# A helical minibinder against shikimate kinase

A tryptophan marks one end of the site considered here on shikimate kinase from Natranaerobius trueperi. From it, a surface of isoleucines and polar side chains runs across two helices, facing a 63-residue minibinder. Every structure and every verdict on binding below comes from computation, and none from experiment.

Target sequence: MIRLTLISLDKNIALIGFMGVGKSTIGCSLAKSLGIGFKDTDKQIEKETNMDIANIFKMKGEQWFRDIESIVLTNLISDGPYIIATGGGIVERSINRQILKNQTITVSLLATAETICQRVILDNNRPLLNTENKLQEIERLLNLRLKYYYESDILVWTDTLTRNQVKDKIIDELKYLK

Starting binder sequence: MKKLTFEELREKLEILEEIVEEGEAKGLSDEELAELWAPKAVKYGIPGNRAYEEEQAKKEAAQ

This is the structural model for those sequences.
């Protein structure tokens, strides 16, 4: 019975964190290990609107994006249980935070601004335009959101961990929550 | 109400957000906030509230 309860969890597991911390990659791997489905809110938004995120902001505006983001979140939760990778700014809206706290087990994937900056630069393989400006921008956004990331049920600092190590740590923490 | 349109969901989510923000301004805890917004979310038919809906159904069946 405990194994069935853990595997079939009545709650969804939401991965929260800044861009570049690996929410989708880790989330997909975690879902495979737990034997449940994987969803990504940004990808689901793009699928449902037939628009990429940048075009949604340009054509519909940020408020419209935040509204569809909230709606997609509630629909995914209803259809679950899933591992749900969320957008980096999903925590900025108060009703989203309440839905996540009430309806999911929340997992924050954390990294220092320096680590995020390195991952973004290397991933894009772009020449450095201004590493200090990019780092300062990441620090600013991270500081705005960090208080909300710390409210999650599980916190995992990823700076020095492999993808598998992060996944294994999440699984270990889930056993403690019961 | 089986399924809400996008515009209906937007309207209802804005109402719930106002409740949460007013409660946060008053210093309510997450548990106190949930007592305010969650019953309305169920009444509005907002997806993702299955555990609350199941508990309410149990109470009604016991009556």
């Amino acid at each position: 019975m405990i194994r069935l309860t853990l595997i079939s969890l009545d709650k969804n597991i939401a991965l929260i964190g800044f861009m570049g911390v690996g929410k989708s990659t880790i989330g997909c791997s975690l879902a495979k290990s737990l034997g449940i489905g994987f969803k990504d809110t940004d990808k689901q938004i793009e699928k449902e609107t037939n628009m990429d995120i940048a075009n949604i902001f340009k054509m519909k505006g940020e408020q419209w994006f935040r509204d569809i983001e909230s709606i997609v979140l509630t629909n995914l939760i209803s259809d679950g249980p899933y591992i749900i990778a969320t957008g980096g700014g999903i925590v900025e809206r108060s009703i989203n935070r309440q839905i996540l706290k009430n309806q999911t087990i929340t997992v924050s994937l954390l990294a220092t601004a320096e680590t995020i900056c390195q991952r973004v630069i290397l991933d894009n393989n772009r020449p450095l335009l201004n590493t200090e400006n990019k780092l300062q921008e990441i620090e600013r956004l991270l500081n705005l959101r960090l208080k909300y990331y710390y409210e999650s049920d599980i916190l995992v600092w990823t700076d020095t961990l492999t993808r598998n190590q992060v996944k294994d740590k999440i699984i270990d923490e889930l056993k403690y929550l019961k | 109400m089986k399924k809400l349109t996008f515009e209906e969901l937007r309207e209802k989510l804005e109402i719930l957000e106002e409740i949460v923000e007013e409660g946060e301004a008053k210093g309510l805890s997450d548990e106190e906030l949930a007592e305010l917004w969650a019953p309305k979310a169920v009444k509005y038919g907002i997806p993702g509230n299955r555990a609350y809906e199941e508990e309410q159904a149990k109470k009604e069946a016991a009556q």

Each mutant is made from, and compared with, the incumbent, the best design so far. Replacements are always in the binder.

## The isoleucine surface and its borders

The first mutant combines F6G and P47W. In binder helix 1, F6 lies against target W64, I68 and I71, while the loop residue P47 rests on target T74. Predicted affinity falls sharply, and no reliable binding mode emerges. Glycine gives up an aromatic contact and favors a helix less, while tryptophan may crowd the loop, but their effects cannot be separated.

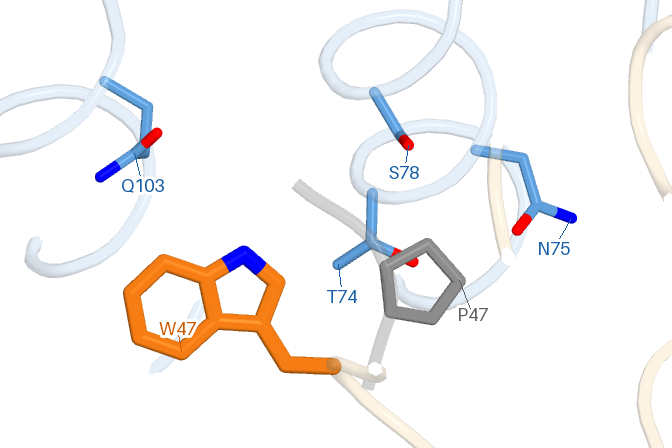
P47W near target T74, N75, S78 and Q103, with the old side chain gray, the new one orange and target residues blue. Here and below, any dashes link polar atoms that lie close in one sampled model; the text counts only contacts that most of the models share.

W37F changes a helix 2 tryptophan that nestles among target I95, Q98, I99 and N102 and hydrogen-bonds to Q98. The modelled interface deteriorates severely, leaving the binder's placement uncertain. Phenylalanine is still aromatic, but it is smaller and lacks the indole NH, and either shortfall could matter.

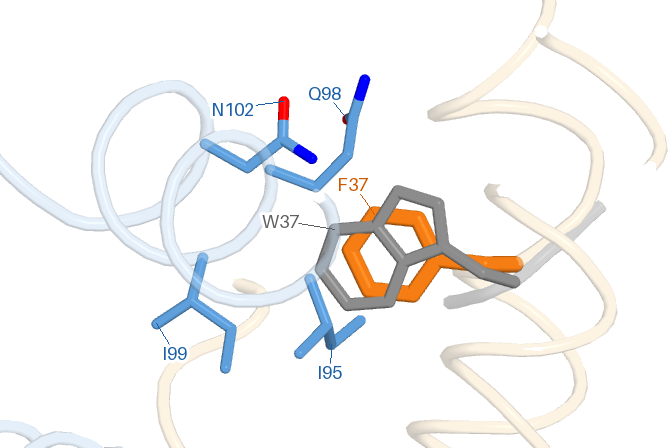
W37F beside target I95, Q98, I99 and N102.

In helix 1, L13E replaces a leucine that touches target S70 and I71. The mutant is a much poorer predicted binder and has no dependable pose. A likely reason is that a carboxylate is costly to bury against isoleucine, particularly with the acidic target D67 nearby.

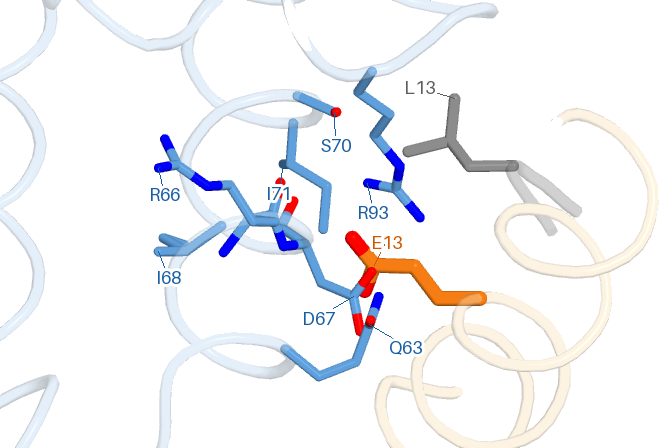
L13E, overlaid on the incumbent's pose, near target D67, S70 and I71.

V20Q and N49S come together. V20, further along helix 1, meets target S94 and Q98, whereas the loop residue N49 only grazes target Q103. Predicted affinity decreases steeply, and the complex cannot be modelled with confidence. Lengthening a compact, nonpolar contact residue is the more obvious suspect, though N49S may contribute.

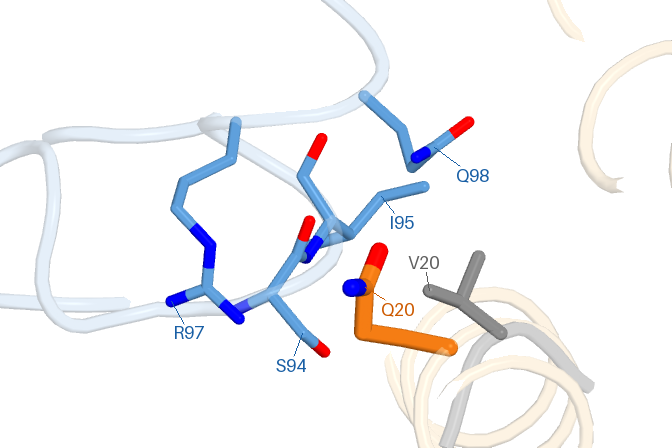
V20Q, overlaid on the incumbent's pose, near target S94, I95, R97 and Q98.

R50I alters a helix 3 arginine that hydrogen-bonds to the backbone of target S78. Predicted affinity is essentially unchanged, and the incumbent stays. I50 leans on target I77 and makes a backbone hydrogen bond to Q103, while binder P47 loses touch with T74. The gains and losses seem to cancel.

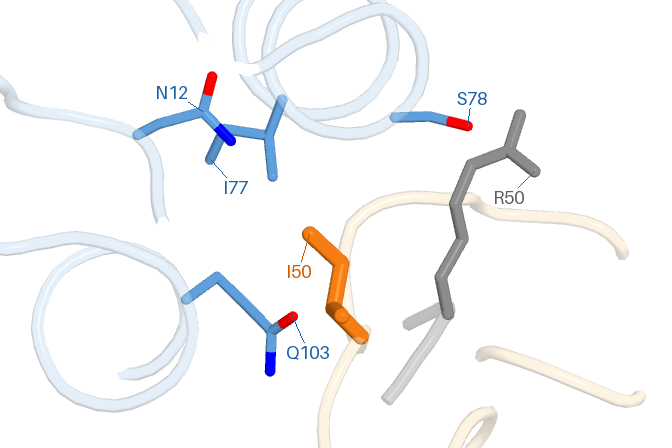
R50I near target I77, S78 and Q103.

W37H returns to the tryptophan that contacts target I95, Q98, I99 and N102. Predicted affinity drops a long way, with no convincing pose. Histidine can donate a hydrogen bond but offers a small, polar ring. Read alongside W37F, this suggests that neither a donor nor an aromatic ring suffices without the indole's size and shape.

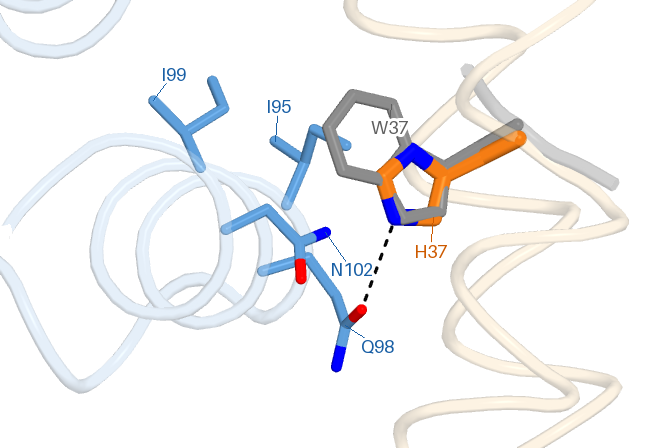
W37H beside target I95, Q98, I99 and N102.

L13R is paired with E14D, changing the leucine on target S70 and I71 and a glutamate close to the like-charged target D67. The result is a far poorer predicted binder that finds no settled position. E14D clouds the interpretation, but together with L13E the result suggests that position 13 accepts neither sign of charge.

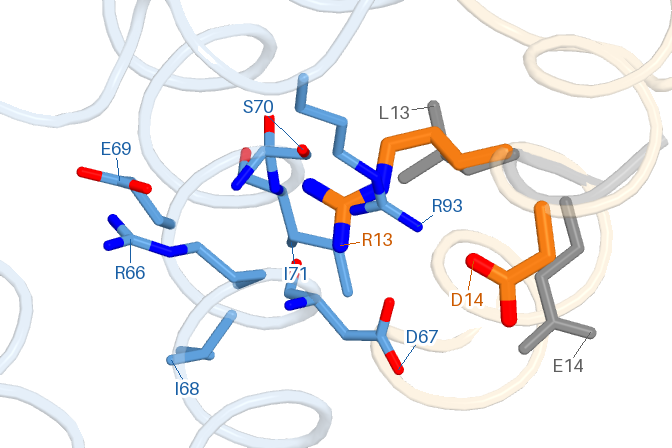
L13R and E14D, overlaid on the incumbent's pose, near target D67, S70, I71 and R93.

## Around the target helix bearing I95

A34R lengthens a helix 2 alanine that scarcely reaches target Q98 and N102. Predicted affinity rises, and the mutant becomes the incumbent. R34 lies along N102, and binder A51 gains a backbone hydrogen bond to target Q103. The long side chain probably covers surface that alanine leaves open; no salt bridge is involved.

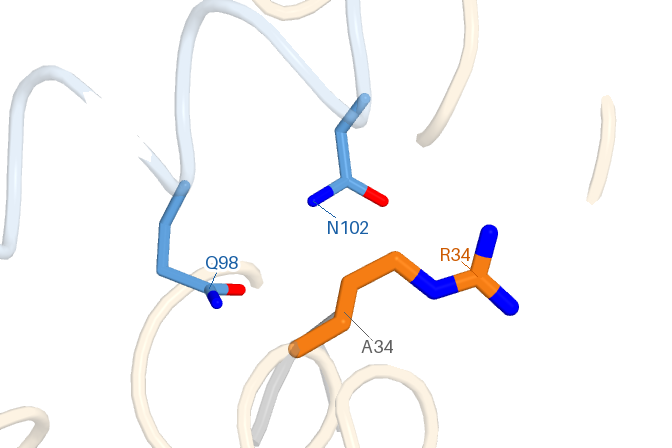
A34R beside target Q98 and N102.

L16W enlarges a helix 1 leucine in contact with target I95. The modelled interface deteriorates badly, and no trustworthy arrangement remains. Both residues are hydrophobic, so the likely difficulty is fitting a rigid indole into a space suited to leucine.

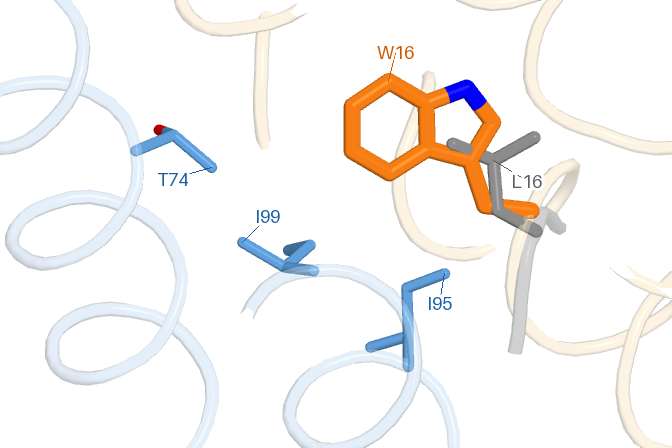
L16W near target T74, I95 and I99.

Next door, E17D shortens a glutamate that touches target R93 and I95 and forms a salt bridge with R93. Predicted affinity increases, and D17 joins R34 in the incumbent. The aspartate keeps those interactions and adds hydrogen bonds to the backbone of S94 and I95, while binder E24 gains one to S94. The shorter side chain appears to place its carboxylate at the start of a target helix, where free backbone NH groups welcome an acceptor.

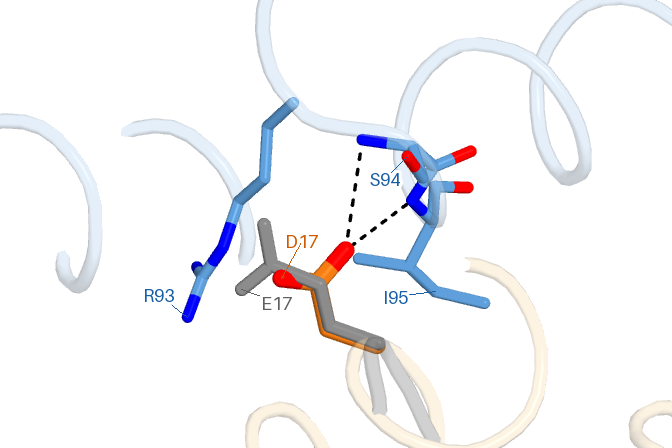
E17D beside target R93, S94 and I95.

## The surface around T74

P47A, on its own, replaces the loop proline resting on target T74. This mutant is a poorer predicted binder. A47 makes no lasting contact, and helix 1 seems to shift: binder F6 and L13 now touch target D67 and binder R10 touches W64, but the hydrogen bonds from binder D17 and E24 to S94 disappear. Since R50I loses the same T74 contact without net cost, proline may matter partly by holding the loop in shape.

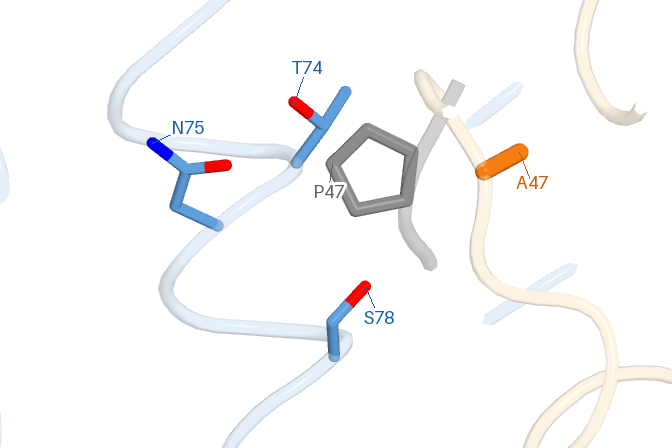
P47A near target T74, N75 and S78.

L13W and N49Q enlarge both the leucine on target S70 and I71 and the asparagine at the fringe of target Q103. Predicted affinity falls steeply. Yet W13 keeps the old contacts and extends to T74, I95 and I99, and Q49 hydrogen-bonds to Q103. Among other adjustments, binder R34 gains a hydrogen bond to N102 and binder A51 loses its bond to Q103. The contacts do not explain so large a decline; strain from the indole is possible, but neither replacement is tested alone.

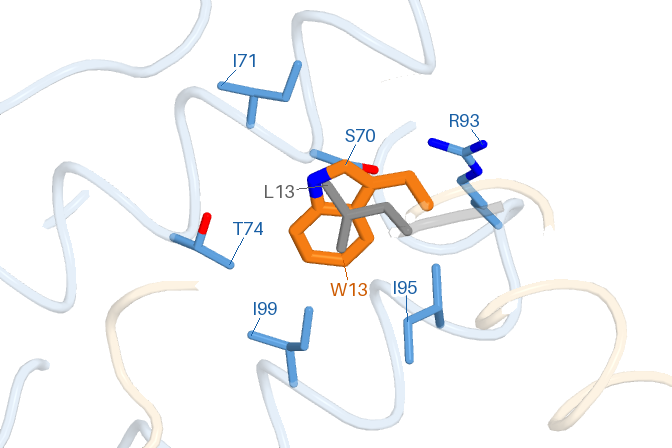
L13W among target S70, I71, T74, I95 and I99.

## The polar rim

D30N removes the charge from a helix 2 aspartate that hydrogen-bonds to target Q98 and meets K101 in both close contact and a salt bridge. Predicted affinity holds steady, so the incumbent keeps D30. N30 preserves everything but the salt bridge, which probably adds little, as is common for ion pairs exposed to water.

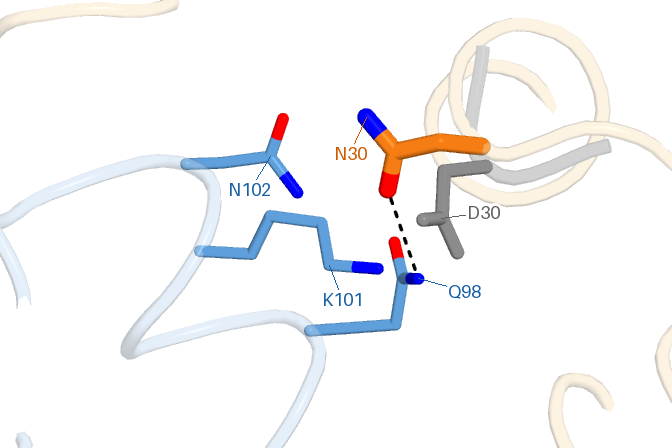
D30N near target Q98, K101 and N102.

E14R and A51E make two changes of charge. In the incumbent, E14 sits near target D67 and also pairs with target R93, while A51 in helix 3 touches Q103 and bonds to it through the backbone. The modelled interface is about as good as before, and neither replacement is kept. R14 contacts Q63 and forms a salt bridge with D67 but approaches the like-charged R93; E51 exchanges Q103 for a salt bridge with target K11. Each seems to trade one benefit for another.

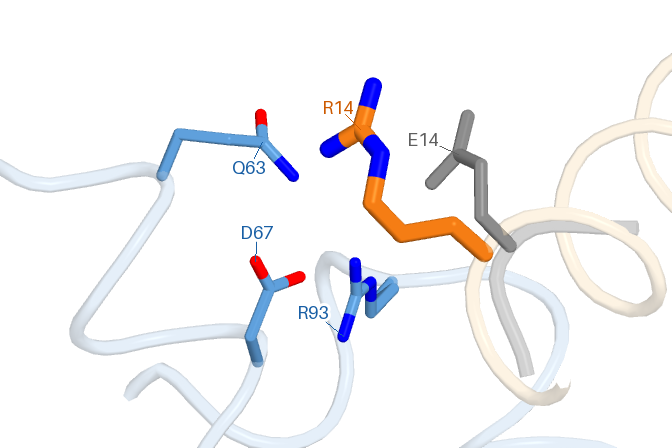
E14R near target Q63, D67 and R93.

E14R appears again, now with Y44W. The glutamate lies between target D67 and R93 as before, and Y44 in helix 2 has no persistent target contact. This mutant is a better predicted binder, and both replacements enter the incumbent. Neither R14 nor W44 holds a steady contact with the target, though binder L13 now reaches T74. Relief of repulsion from D67 or firmer packing within the binder could contribute, but the contacts leave the cause open, and neither replacement can be credited alone.

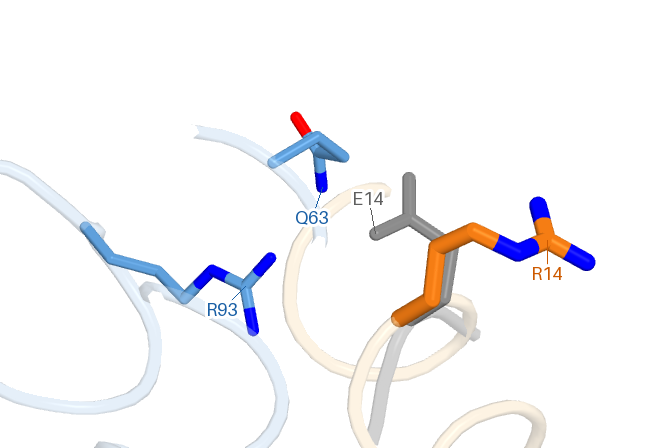
E14R near target Q63 and R93.

## The flanks of binder helix 1

L9Q puts a polar side chain in place of a leucine touching target I71. Predicted affinity stays about level, and L9 is retained. Q9 still lies against I71, although binder L13 loses its contact with T74. Position 9 may be open enough for glutamine to pack with its methylene groups while its amide stays hydrated.

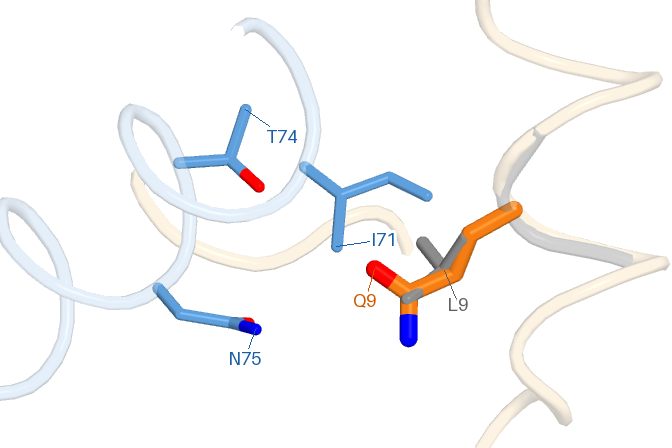
L9Q near target I71, T74 and N75.

E21N replaces a glutamate that just brushes target S94. The mutant is a comparable predicted binder and does not displace the incumbent. N21 hydrogen-bonds to S94, but a peripheral bond like this probably does little more than replace one to water.

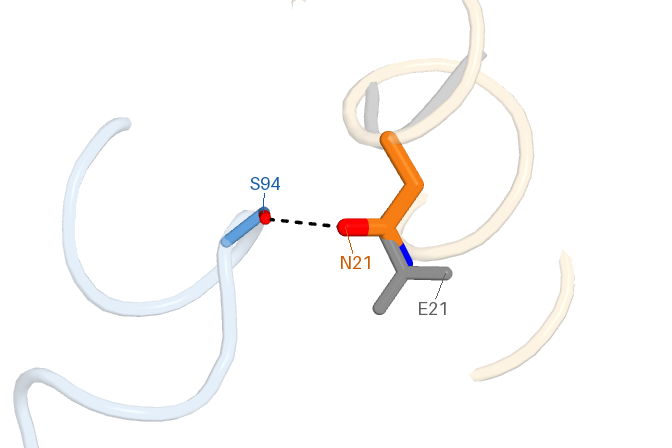
E21N beside target S94.

## The site as a whole

The best design carries A34R, E17D, E14R and Y44W. It is a far better predicted binder than the starting design, and its interface is modelled with confidence.

Final binder sequence: MKKLTFEELREKLRILDEIVEEGEAKGLSDEELRELWAPKAVKWGIPGNRAYEEEQAKKEAAQ

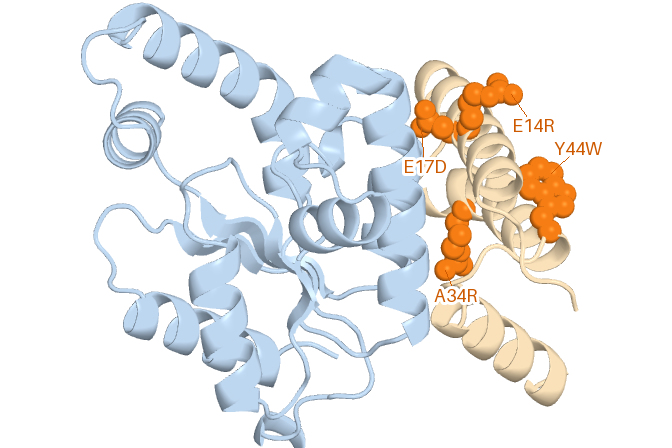
The final complex, with the target pale blue, the binder pale orange and side chains that differ from the start as orange spheres.

The predictions favor a closely fitted nonpolar center. The clearest preferences are tryptophan at binder position 37, against target I95, Q98, I99 and N102, and leucine at 13 and 16, against I71 and I95 respectively. Proline is preferred at 47, beside T74. F6, on target W64, I68 and I71, and V20, on S94 and Q98, also look worth keeping, although each is changed only in a double mutant.

Around this center, the predictions favor side chains of the right reach: a short aspartate at 17, which hydrogen-bonds to the backbone of target S94 and I95 even though its salt bridge with R93 is absent from the final model, and a long arginine at 34, along N102. R14 and W44 are favored as a pair, for reasons that remain unclear. Positions 9, 21, 30 and 50 tolerate the alternatives tried.

The changes to avoid, on these predictions, are a smaller ring at 37, charge at 13, and tryptophan at 16 and probably at 13. An extra contact or salt bridge is no assurance of higher predicted affinity, especially if it comes at the expense of the central fit.